# Interface mutations in an antibody Fv directed at an Xre-like antitoxin

The target was an antitoxin Xre-like helix-turn-helix domain-containing protein from Bacillota: MYPNLLGQKAFKHLTNQDMAKIIGVSRSTYEQKIKSGRFTPKECTMFCVFFRKPFEYLFFTEKDIS

The starting binder was an antibody Fv: VH: QVQLVQSGAEVKKPGSSVKVSCKASGGTLSRYISHWVRQAPGQGLEWMGGIYLYGGYIDYNQRFKGRVTITADESTSTAYMELSSLRSEDTAVYYCARTEMTYSDYYYEEYWGQGTLVTVSS VL: DIVMTQTPLSLSVTPGQPASISCRSSQSDQELITLVLYHWYLQKPGQSPQLLIYFGPPDSSGVPDRFSGSGSGTDFTLKISRVEAEDVGVYYCMQELGLIQTFGQGTKLEIK

Backbone model:
Amino acid sequence: MYPNLLGQKAFKHLTNQDMAKIIGVSRSTYEQKIKSGRFTPKECTMFCVFFRKPFEYLFFTEKDIS
Amino acid sequence: QVQLVQSGAEVKKPGSSVKVSCKASGGTLSRYISHWVRQAPGQGLEWMGGIYLYGGYIDYNQRFKGRVTITADESTSTAYMELSSLRSEDTAVYYCARTEMTYSDYYYEEYWGQGTLVTVSS
Amino acid sequence: DIVMTQTPLSLSVTPGQPASISCRSSQSDQELITLVLYHWYLQKPGQSPQLLIYFGPPDSSGVPDRFSGSGSGTDFTLKISRVEAEDVGVYYCMQELGLIQTFGQGTKLEIK
Repeated sequence: MYPNLLGQKAFKHLTNQDMAKIIGVSRSTYEQKIKSGRFTPKECTMFCVFFRKPFEYLFFTEKDIS
Repeated sequence: QVQLVQSGAEVKKPGSSVKVSCKASGGTLSRYISHWVRQAPGQGLEWMGGIYLYGGYIDYNQRFKGRVTITADESTSTAYMELSSLRSEDTAVYYCARTEMTYSDYYYEEYWGQGTLVTVSS
Repeated sequence: DIVMTQTPLSLSVTPGQPASISCRSSQSDQELITLVLYHWYLQKPGQSPQLLIYFGPPDSSGVPDRFSGSGSGTDFTLKISRVEAEDVGVYYCMQELGLIQTFGQGTKLEIK
């Protein structure tokens, strides 16, 4: 759903469990959130800190262009 | 490109507080992570705390037991660290450092201030 | 309470010779080990610390290619293939988890 976030996950060779740990949720909760795109503001911030990337980069969607 | 300039040296009495400032010149400040690190004479580096300003994410070294407060003023491009209840063992050089968030996967920009000597003596 | 242990604490190296500094983290939580980031810093005499290596591999921030980092888990190494006079200073490893940083005690490198 978020191509740049998933790109960073792949670039760092992280699992879904690793991604869940970054934001403090279960693996199944992360998997639900990445499908729905419904991360909380705190969860988004935790990804930004971990990846050292701005919010608008990590949570970019193709919908933002069209 | 970014220069971090810290406030000048201070001499303090035990029990007082010190507030060190760190001003950035140039660059984009709104998307950085700020850290404060100190170094006692002849000693190694000790992390004090960090803040990601636009995420509201703050963390402190628990060794300081709440004596450290880190704040920032976006309008003046200045970060602050305040250390209270000073003791002689707080005599150190205090550094600010900032990690700039970037769109690049190949750059990891980090900038350090020149350091601020704080001397605590009676 | 994470402790970063560096070895050796002091190095004296002839110019042109290689140098190697080891760092070990006391981090024992297997789930956290994959999230921990490791960095190397150099503090030259009279200067502020500077970042040499982030995320393990040599960075691109103007660091000479004679510096390289390697390691896995809780053990990692900084190597200098050919030491030059400008490399004098104290080297620190640092573990970062989220915002929390823990520095090693430092390794002083001198030219003999």

All structures and binding effects described here were predicted, not measured. Numbering is sequential along each chain. Binder residues are marked heavy or light, and all others belong to the target.

The site comprised several helices and the loop bearing Arg52, Lys53 and Pro54. CDR-H3 lay along this loop and reached Gln8 and Phe11, while CDR-H2 covered Thr45 and Val49. CDR-L1 met Asp18, Lys21, Ile22 and Phe50, and CDR-H1 and CDR-L3 formed salt bridges with Glu56 and Arg52, respectively.

## 1. Heavy Met101→Glu

Given heavy Met101→Glu, the Fv was predicted to bind far worse than the starting design. The methionine had rested against Cys48, Arg52, Lys53 and Pro54, whereas the variant could not be placed reliably. A carboxylate was probably too costly to bury there, despite the basic residues nearby.

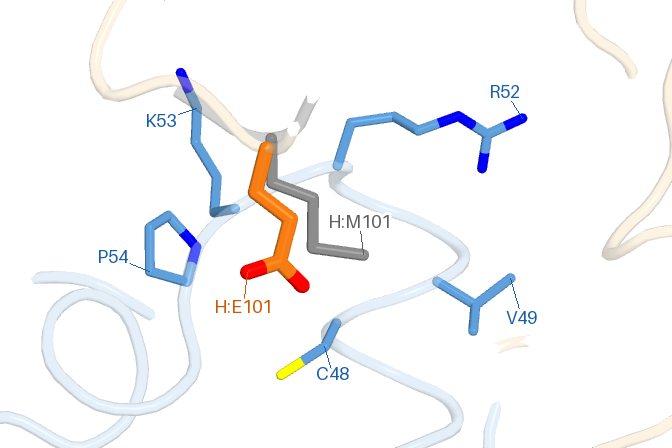
Heavy Met101→Glu, with the old side chain in gray, the new in orange, and target Cys48, Val49, Arg52, Lys53 and Pro54 in blue. Throughout, dashed lines are the polar contacts of just the one model drawn; the text follows the consensus of the predictions, so the two can differ.

## 2. Heavy Arg31→Tyr and light Phe55→Met

With heavy Arg31→Tyr and light Phe55→Met in place, the modelled binder underperformed the running best. The arginine had paired with Glu56, and the phenylalanine had grazed Lys12. No dependable complex emerged. Losing the salt bridge may have mattered, but neither mutation was tested alone.

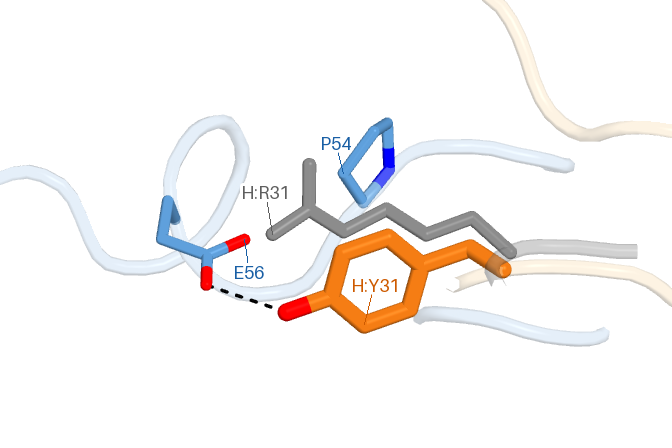
Heavy Arg31→Tyr beside target Pro54 and Glu56.

## 3. Heavy Tyr108→Gln

Introducing heavy Tyr108→Gln left predicted affinity about the same. This CDR-H3 tyrosine had made no lasting contact, and glutamine only brushed Arg52, suggesting a peripheral position. The mutation was not kept.

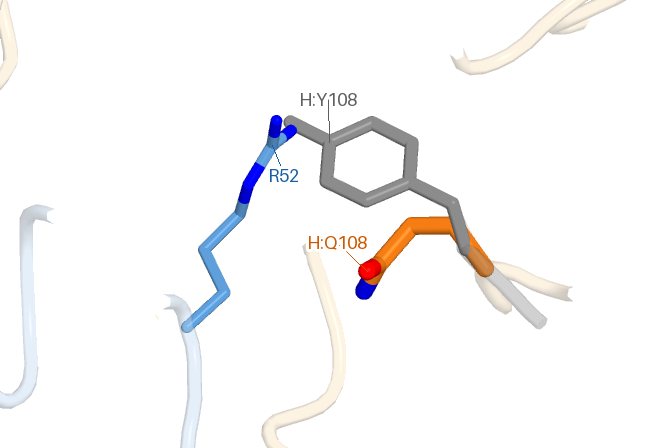
Heavy Tyr108→Gln near target Arg52.

## 4. Heavy Thr99→Glu and heavy Ser104→Tyr

When heavy Thr99→Glu and heavy Ser104→Tyr were made, computed affinity climbed, and the variant became the running best. Threonine had scarcely reached Arg52, whereas the longer, negatively charged glutamate formed a salt bridge with it. Heavy position 104 kept its backbone hydrogen bond to Lys53. Elsewhere, light Gly98 gained a backbone hydrogen bond to Arg52, and heavy Ile33 lost its packing against Val49. The salt bridge was a plausible cause, although this round did not isolate it.

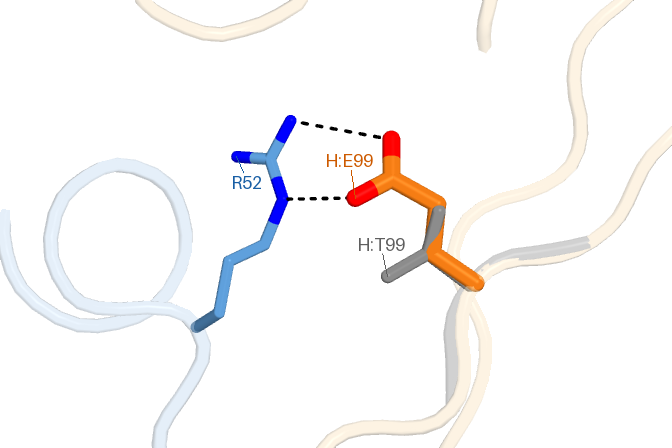
Heavy Thr99→Glu with target Arg52.

## 5. Light Glu31→Phe

The light Glu31→Phe variant was compared with the running best, and its predicted binding was judged far worse. The CDR-L1 glutamate had formed a salt bridge with Lys21, and without it no binding orientation was convincing. Presumably an uncharged ring could not substitute as the lysine's partner.

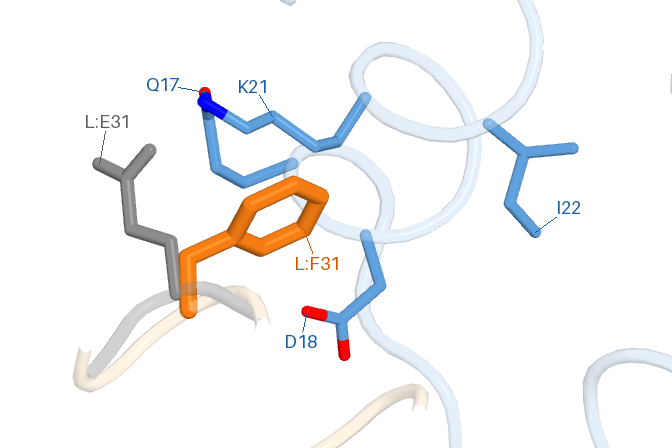
Light Glu31→Phe, laid onto the earlier pose, with target Gln17, Asp18, Lys21 and Ile22.

## 6. Heavy Asp105→Arg and light Phe55→Leu

Given heavy Asp105→Arg and light Phe55→Leu, the Fv was expected to bind worse. The aspartate had hydrogen-bonded to Gln8, lain against Phe11 and paired with Lys53. Arginine merely skimmed these residues, perhaps repelled by the lysine, and the leucine made no stable contact. New packing elsewhere against Phe11, Cys48 and Val49 evidently did not compensate.

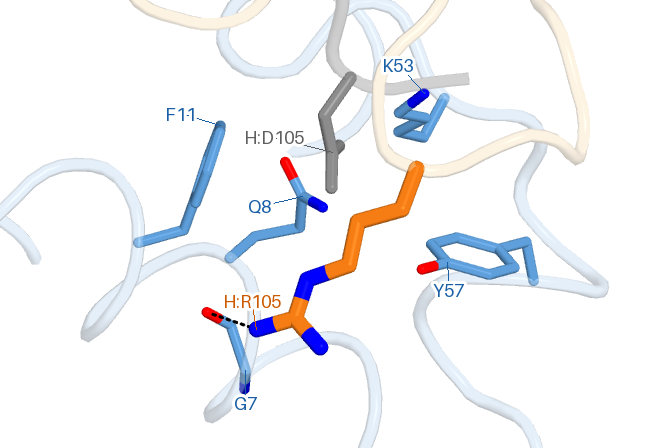
Heavy Asp105→Arg among target Gly7, Gln8, Phe11, Lys53 and Tyr57.

## 7. Heavy Tyr54→Ala and light Leu37→Thr

With heavy Tyr54→Ala and light Leu37→Thr in place, the binder was predicted to outperform the running best, and both were carried forward. The CDR-H2 tyrosine had only grazed target Phe55, and alanine made no persistent contact. Light position 37, in CDR-L1, had none before or after. The contacts did not explain the gain.

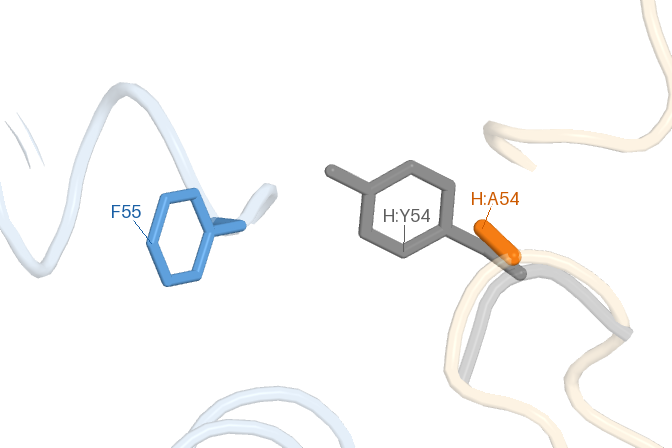
Heavy Tyr54→Ala near target Phe55.

## 8. Heavy Arg31→Tyr and light Glu96→Asp

Introducing heavy Arg31→Tyr and light Glu96→Asp lowered predicted affinity sharply, and the Fv docked differently. The arginine had by now only brushed Pro54, while tyrosine settled against Lys42 and Met46. The aspartate retained the salt bridge to Arg52, adding packing there and a backbone hydrogen bond to Lys53. Either the shorter acid or the new ring could have prompted the rearrangement.

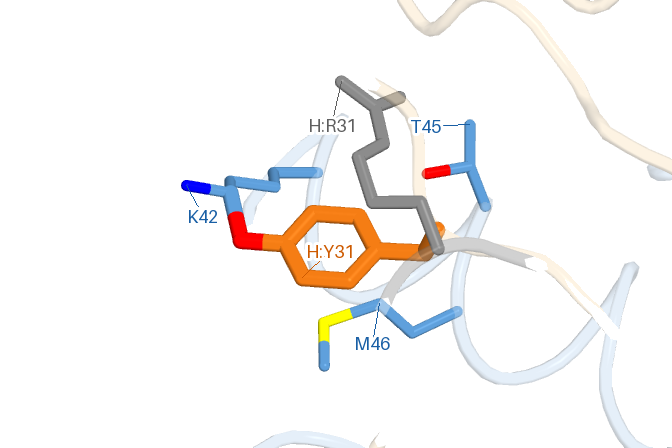
Heavy Arg31→Tyr with target Lys42, Thr45 and Met46, the old binder laid onto the new pose.

## 9. Heavy Glu99→Phe and heavy Met101→Ala

When heavy Glu99→Phe and heavy Met101→Ala were made, computed affinity fell steeply, and the binder's placement became uncertain. The pair removed both a charged partner for Arg52 and most of the side chain spanning Cys48 and the target loop. Either loss might have sufficed.

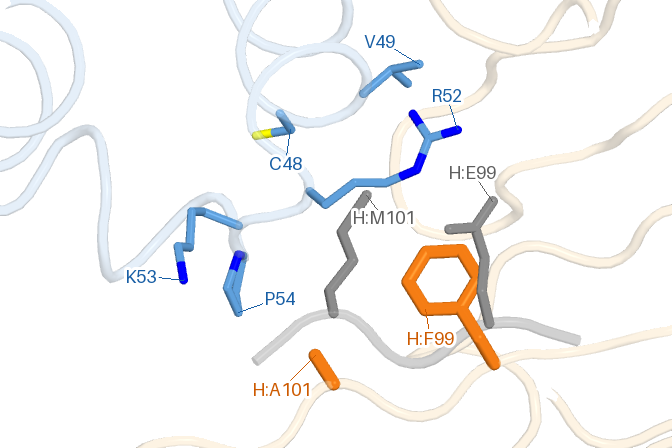
Heavy Glu99→Phe and heavy Met101→Ala, laid onto the earlier pose, with target Cys48, Val49, Arg52, Lys53 and Pro54.

## 10. Heavy Glu99→Asp and light Tyr54→Leu

The variant carrying heavy Glu99→Asp and light Tyr54→Leu was judged worse than the running best in predicted binding. Aspartate kept the salt bridge to Arg52 but lost glutamate's packing against it, possibly through being one methylene shorter. The light framework mutation also removed a faint contact with Arg52, so the cause remained ambiguous.

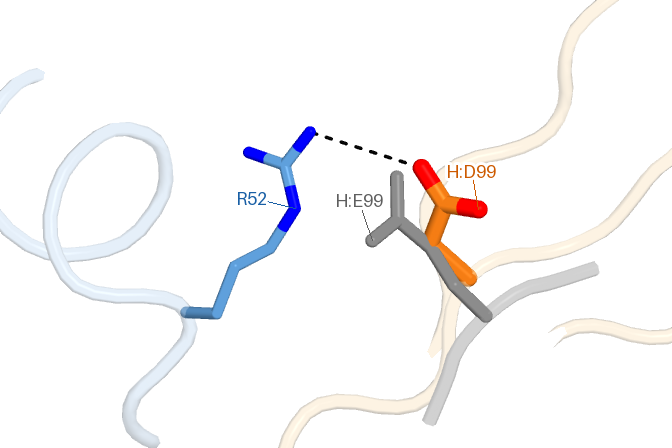
Heavy Glu99→Asp with target Arg52.

## 11. Heavy Met101→Ser and light Leu35→Asn

Given heavy Met101→Ser and light Leu35→Asn, the Fv was predicted to bind far worse, and in a different orientation. Serine only grazed Val49, forfeiting methionine's packing. The leucine had nestled among Asp18, Lys21, Ile22 and Phe50, whereas asparagine met Phe11 and hydrogen-bonded to Gln8 and Lys53. The polar replacements apparently could not hold the original nonpolar patches.

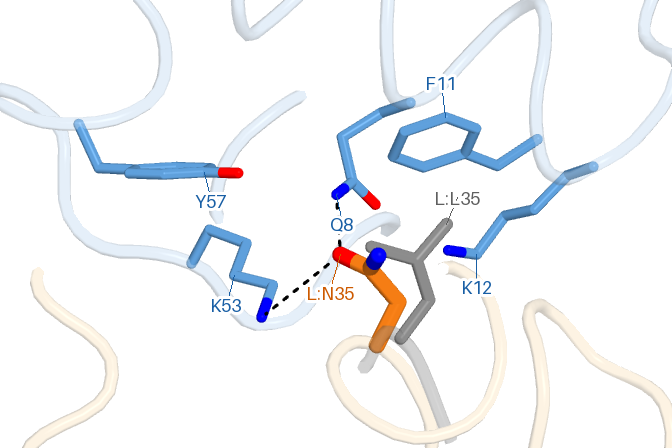
Light Leu35→Asn with target Gln8, Phe11 and Lys53, the old binder laid onto the new pose.

## 12. Light Leu35→Ile and light Leu99→Phe

With light Leu35→Ile and light Leu99→Phe in place, the modelled binder fell far short of the running best and yielded no trustworthy complex. The first leucine had occupied the patch around Ile22 and Phe50, and the second had covered Val49. Both replacements were hydrophobic, which pointed to shape, whether isoleucine's branching near the backbone or phenylalanine's bulk.

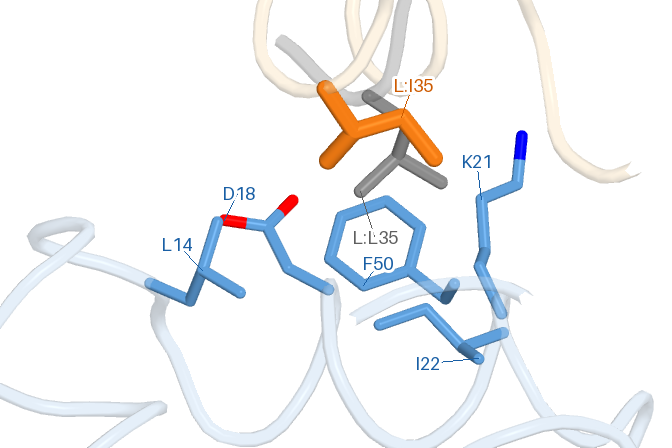
Light Leu35→Ile, laid onto the earlier pose, with target Leu14, Asp18, Lys21, Ile22 and Phe50.

## 13. Heavy Gly55→Leu

Introducing heavy Gly55→Leu greatly lowered predicted affinity. This CDR-H2 glycine had hardly touched Thr45. Leucine pressed against Thr45 and Cys48, but heavy Tyr52 lost its packing with the former and heavy Met101 with the latter. The added bulk seemed to displace better-placed neighbours, and may also have strained the loop.

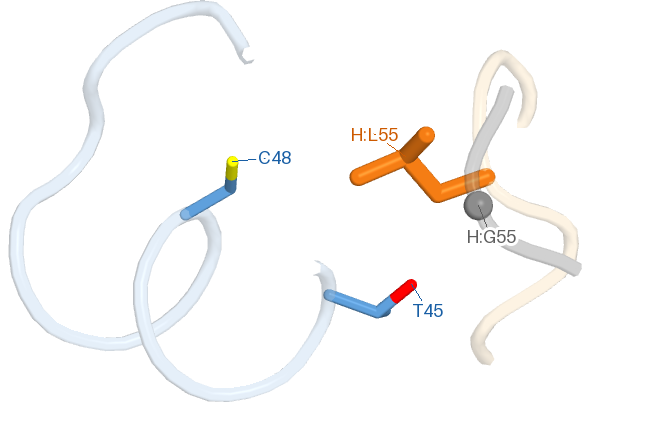
Heavy Gly55→Leu beside target Thr45 and Cys48.

## 14. Heavy Asp105→Gln and light Tyr54→Trp

When heavy Asp105→Gln and light Tyr54→Trp were made, computed affinity was roughly preserved, and neither was kept. Glutamine maintained the Gln8 hydrogen bond and Phe11 packing without the Lys53 salt bridge, while tryptophan lost a marginal contact with Arg52. Together with round 6, this suggested that engaging Gln8 and Phe11 mattered more than carrying a negative charge.

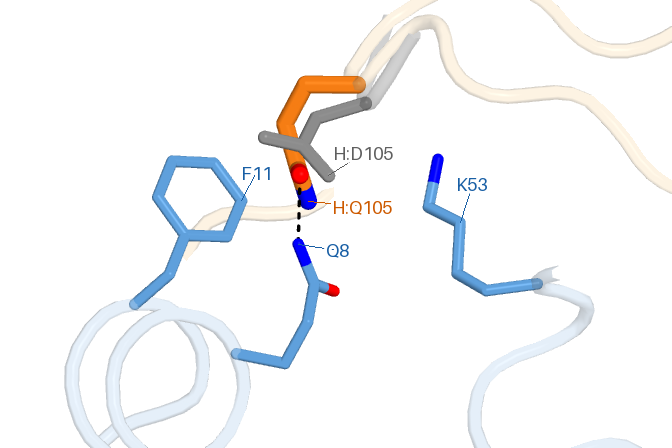
Heavy Asp105→Gln with target Gln8, Phe11 and Lys53.

## 15. Light Gly98→Phe

The light Gly98→Phe variant was judged better in predicted binding and became the running best. The CDR-L3 glycine had offered only a backbone hydrogen bond to Arg52. Phenylalanine kept that bond and spread across Ile22, Met46, Val49 and Phe50, while heavy Tyr57 gained contact with Met46. The ring probably helped by burying hydrophobic surface without dislodging its neighbours.

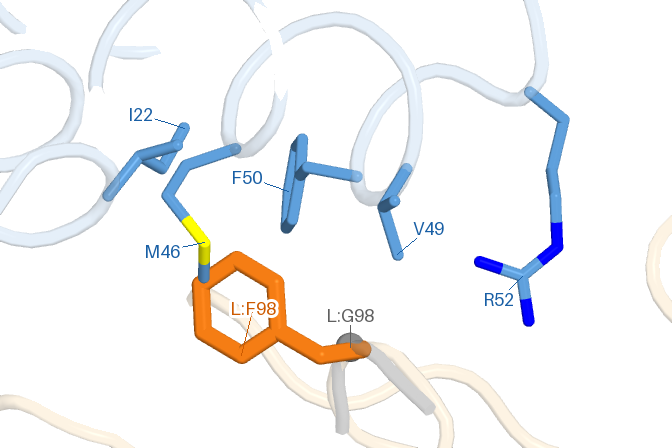
Light Gly98→Phe among target Ile22, Met46, Val49, Phe50 and Arg52.

## 16. Heavy Met101→Phe and heavy Tyr104→Glu

Given heavy Met101→Phe and heavy Tyr104→Glu, the Fv was expected to bind about as well as the running best, which was retained. Phenylalanine covered the same residues as methionine, consistent with a need for nonpolar bulk. Glutamate preserved the backbone hydrogen bond to Lys53, which required no particular side chain.

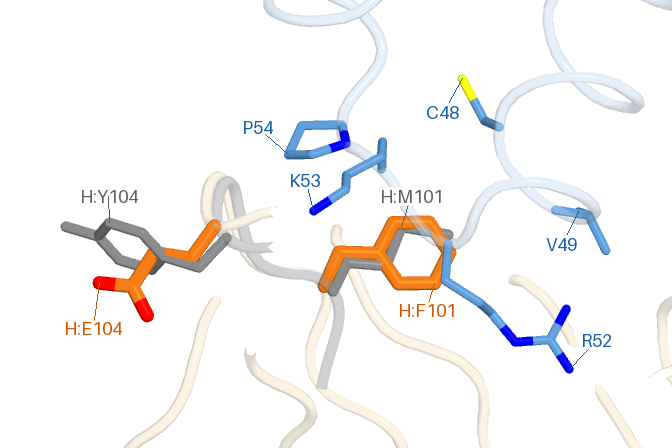
Heavy Met101→Phe and heavy Tyr104→Glu with target Cys48, Val49, Arg52, Lys53 and Pro54.

## The resulting design and the target's preferences

The best design overall came from round 15: VH: QVQLVQSGAEVKKPGSSVKVSCKASGGTLSRYISHWVRQAPGQGLEWMGGIYLAGGYIDYNQRFKGRVTITADESTSTAYMELSSLRSEDTAVYYCAREEMTYYDYYYEEYWGQGTLVTVSS VL: DIVMTQTPLSLSVTPGQPASISCRSSQSDQELITLVTYHWYLQKPGQSPQLLIYFGPPDSSGVPDRFSGSGSGTDFTLKISRVEAEDVGVYYCMQELFLIQTFGQGTKLEIK

It carried heavy Tyr54→Ala, heavy Thr99→Glu, heavy Ser104→Tyr, light Leu37→Thr and light Gly98→Phe. Its predicted binding was far better than that of the starting Fv, and its interface was modelled with confidence.

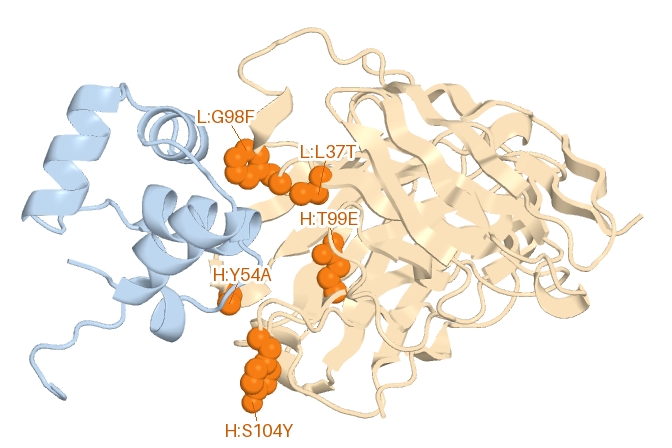
The final complex, with the target in pale blue, the binder in pale orange and side chains that differ from the start as orange spheres.

The predictions favored hydrophobic packing combined with acidic partners for Arg52 and Lys21. The packing came from methionine or phenylalanine at heavy 101 against Cys48 and the adjoining loop, phenylalanine at light 98 over Ile22, Met46, Val49 and Phe50, and leucines at light 35 and light 99. Glutamates were preferred at heavy 99 and light 96, facing Arg52, and at light 31, facing Lys21. Heavy 105 accepted aspartate or glutamine beside Gln8 and Phe11, while heavy 104 bound through its backbone. Several of these preferences rested on paired mutations and remained tentative.

The predictions disfavored small or charged residues at heavy 101, arginine at heavy 105, and shortening or removing those glutamates. They also argued against reshaping the two light-chain leucines together, and against bulk at heavy 55, where new contacts came at the expense of existing ones.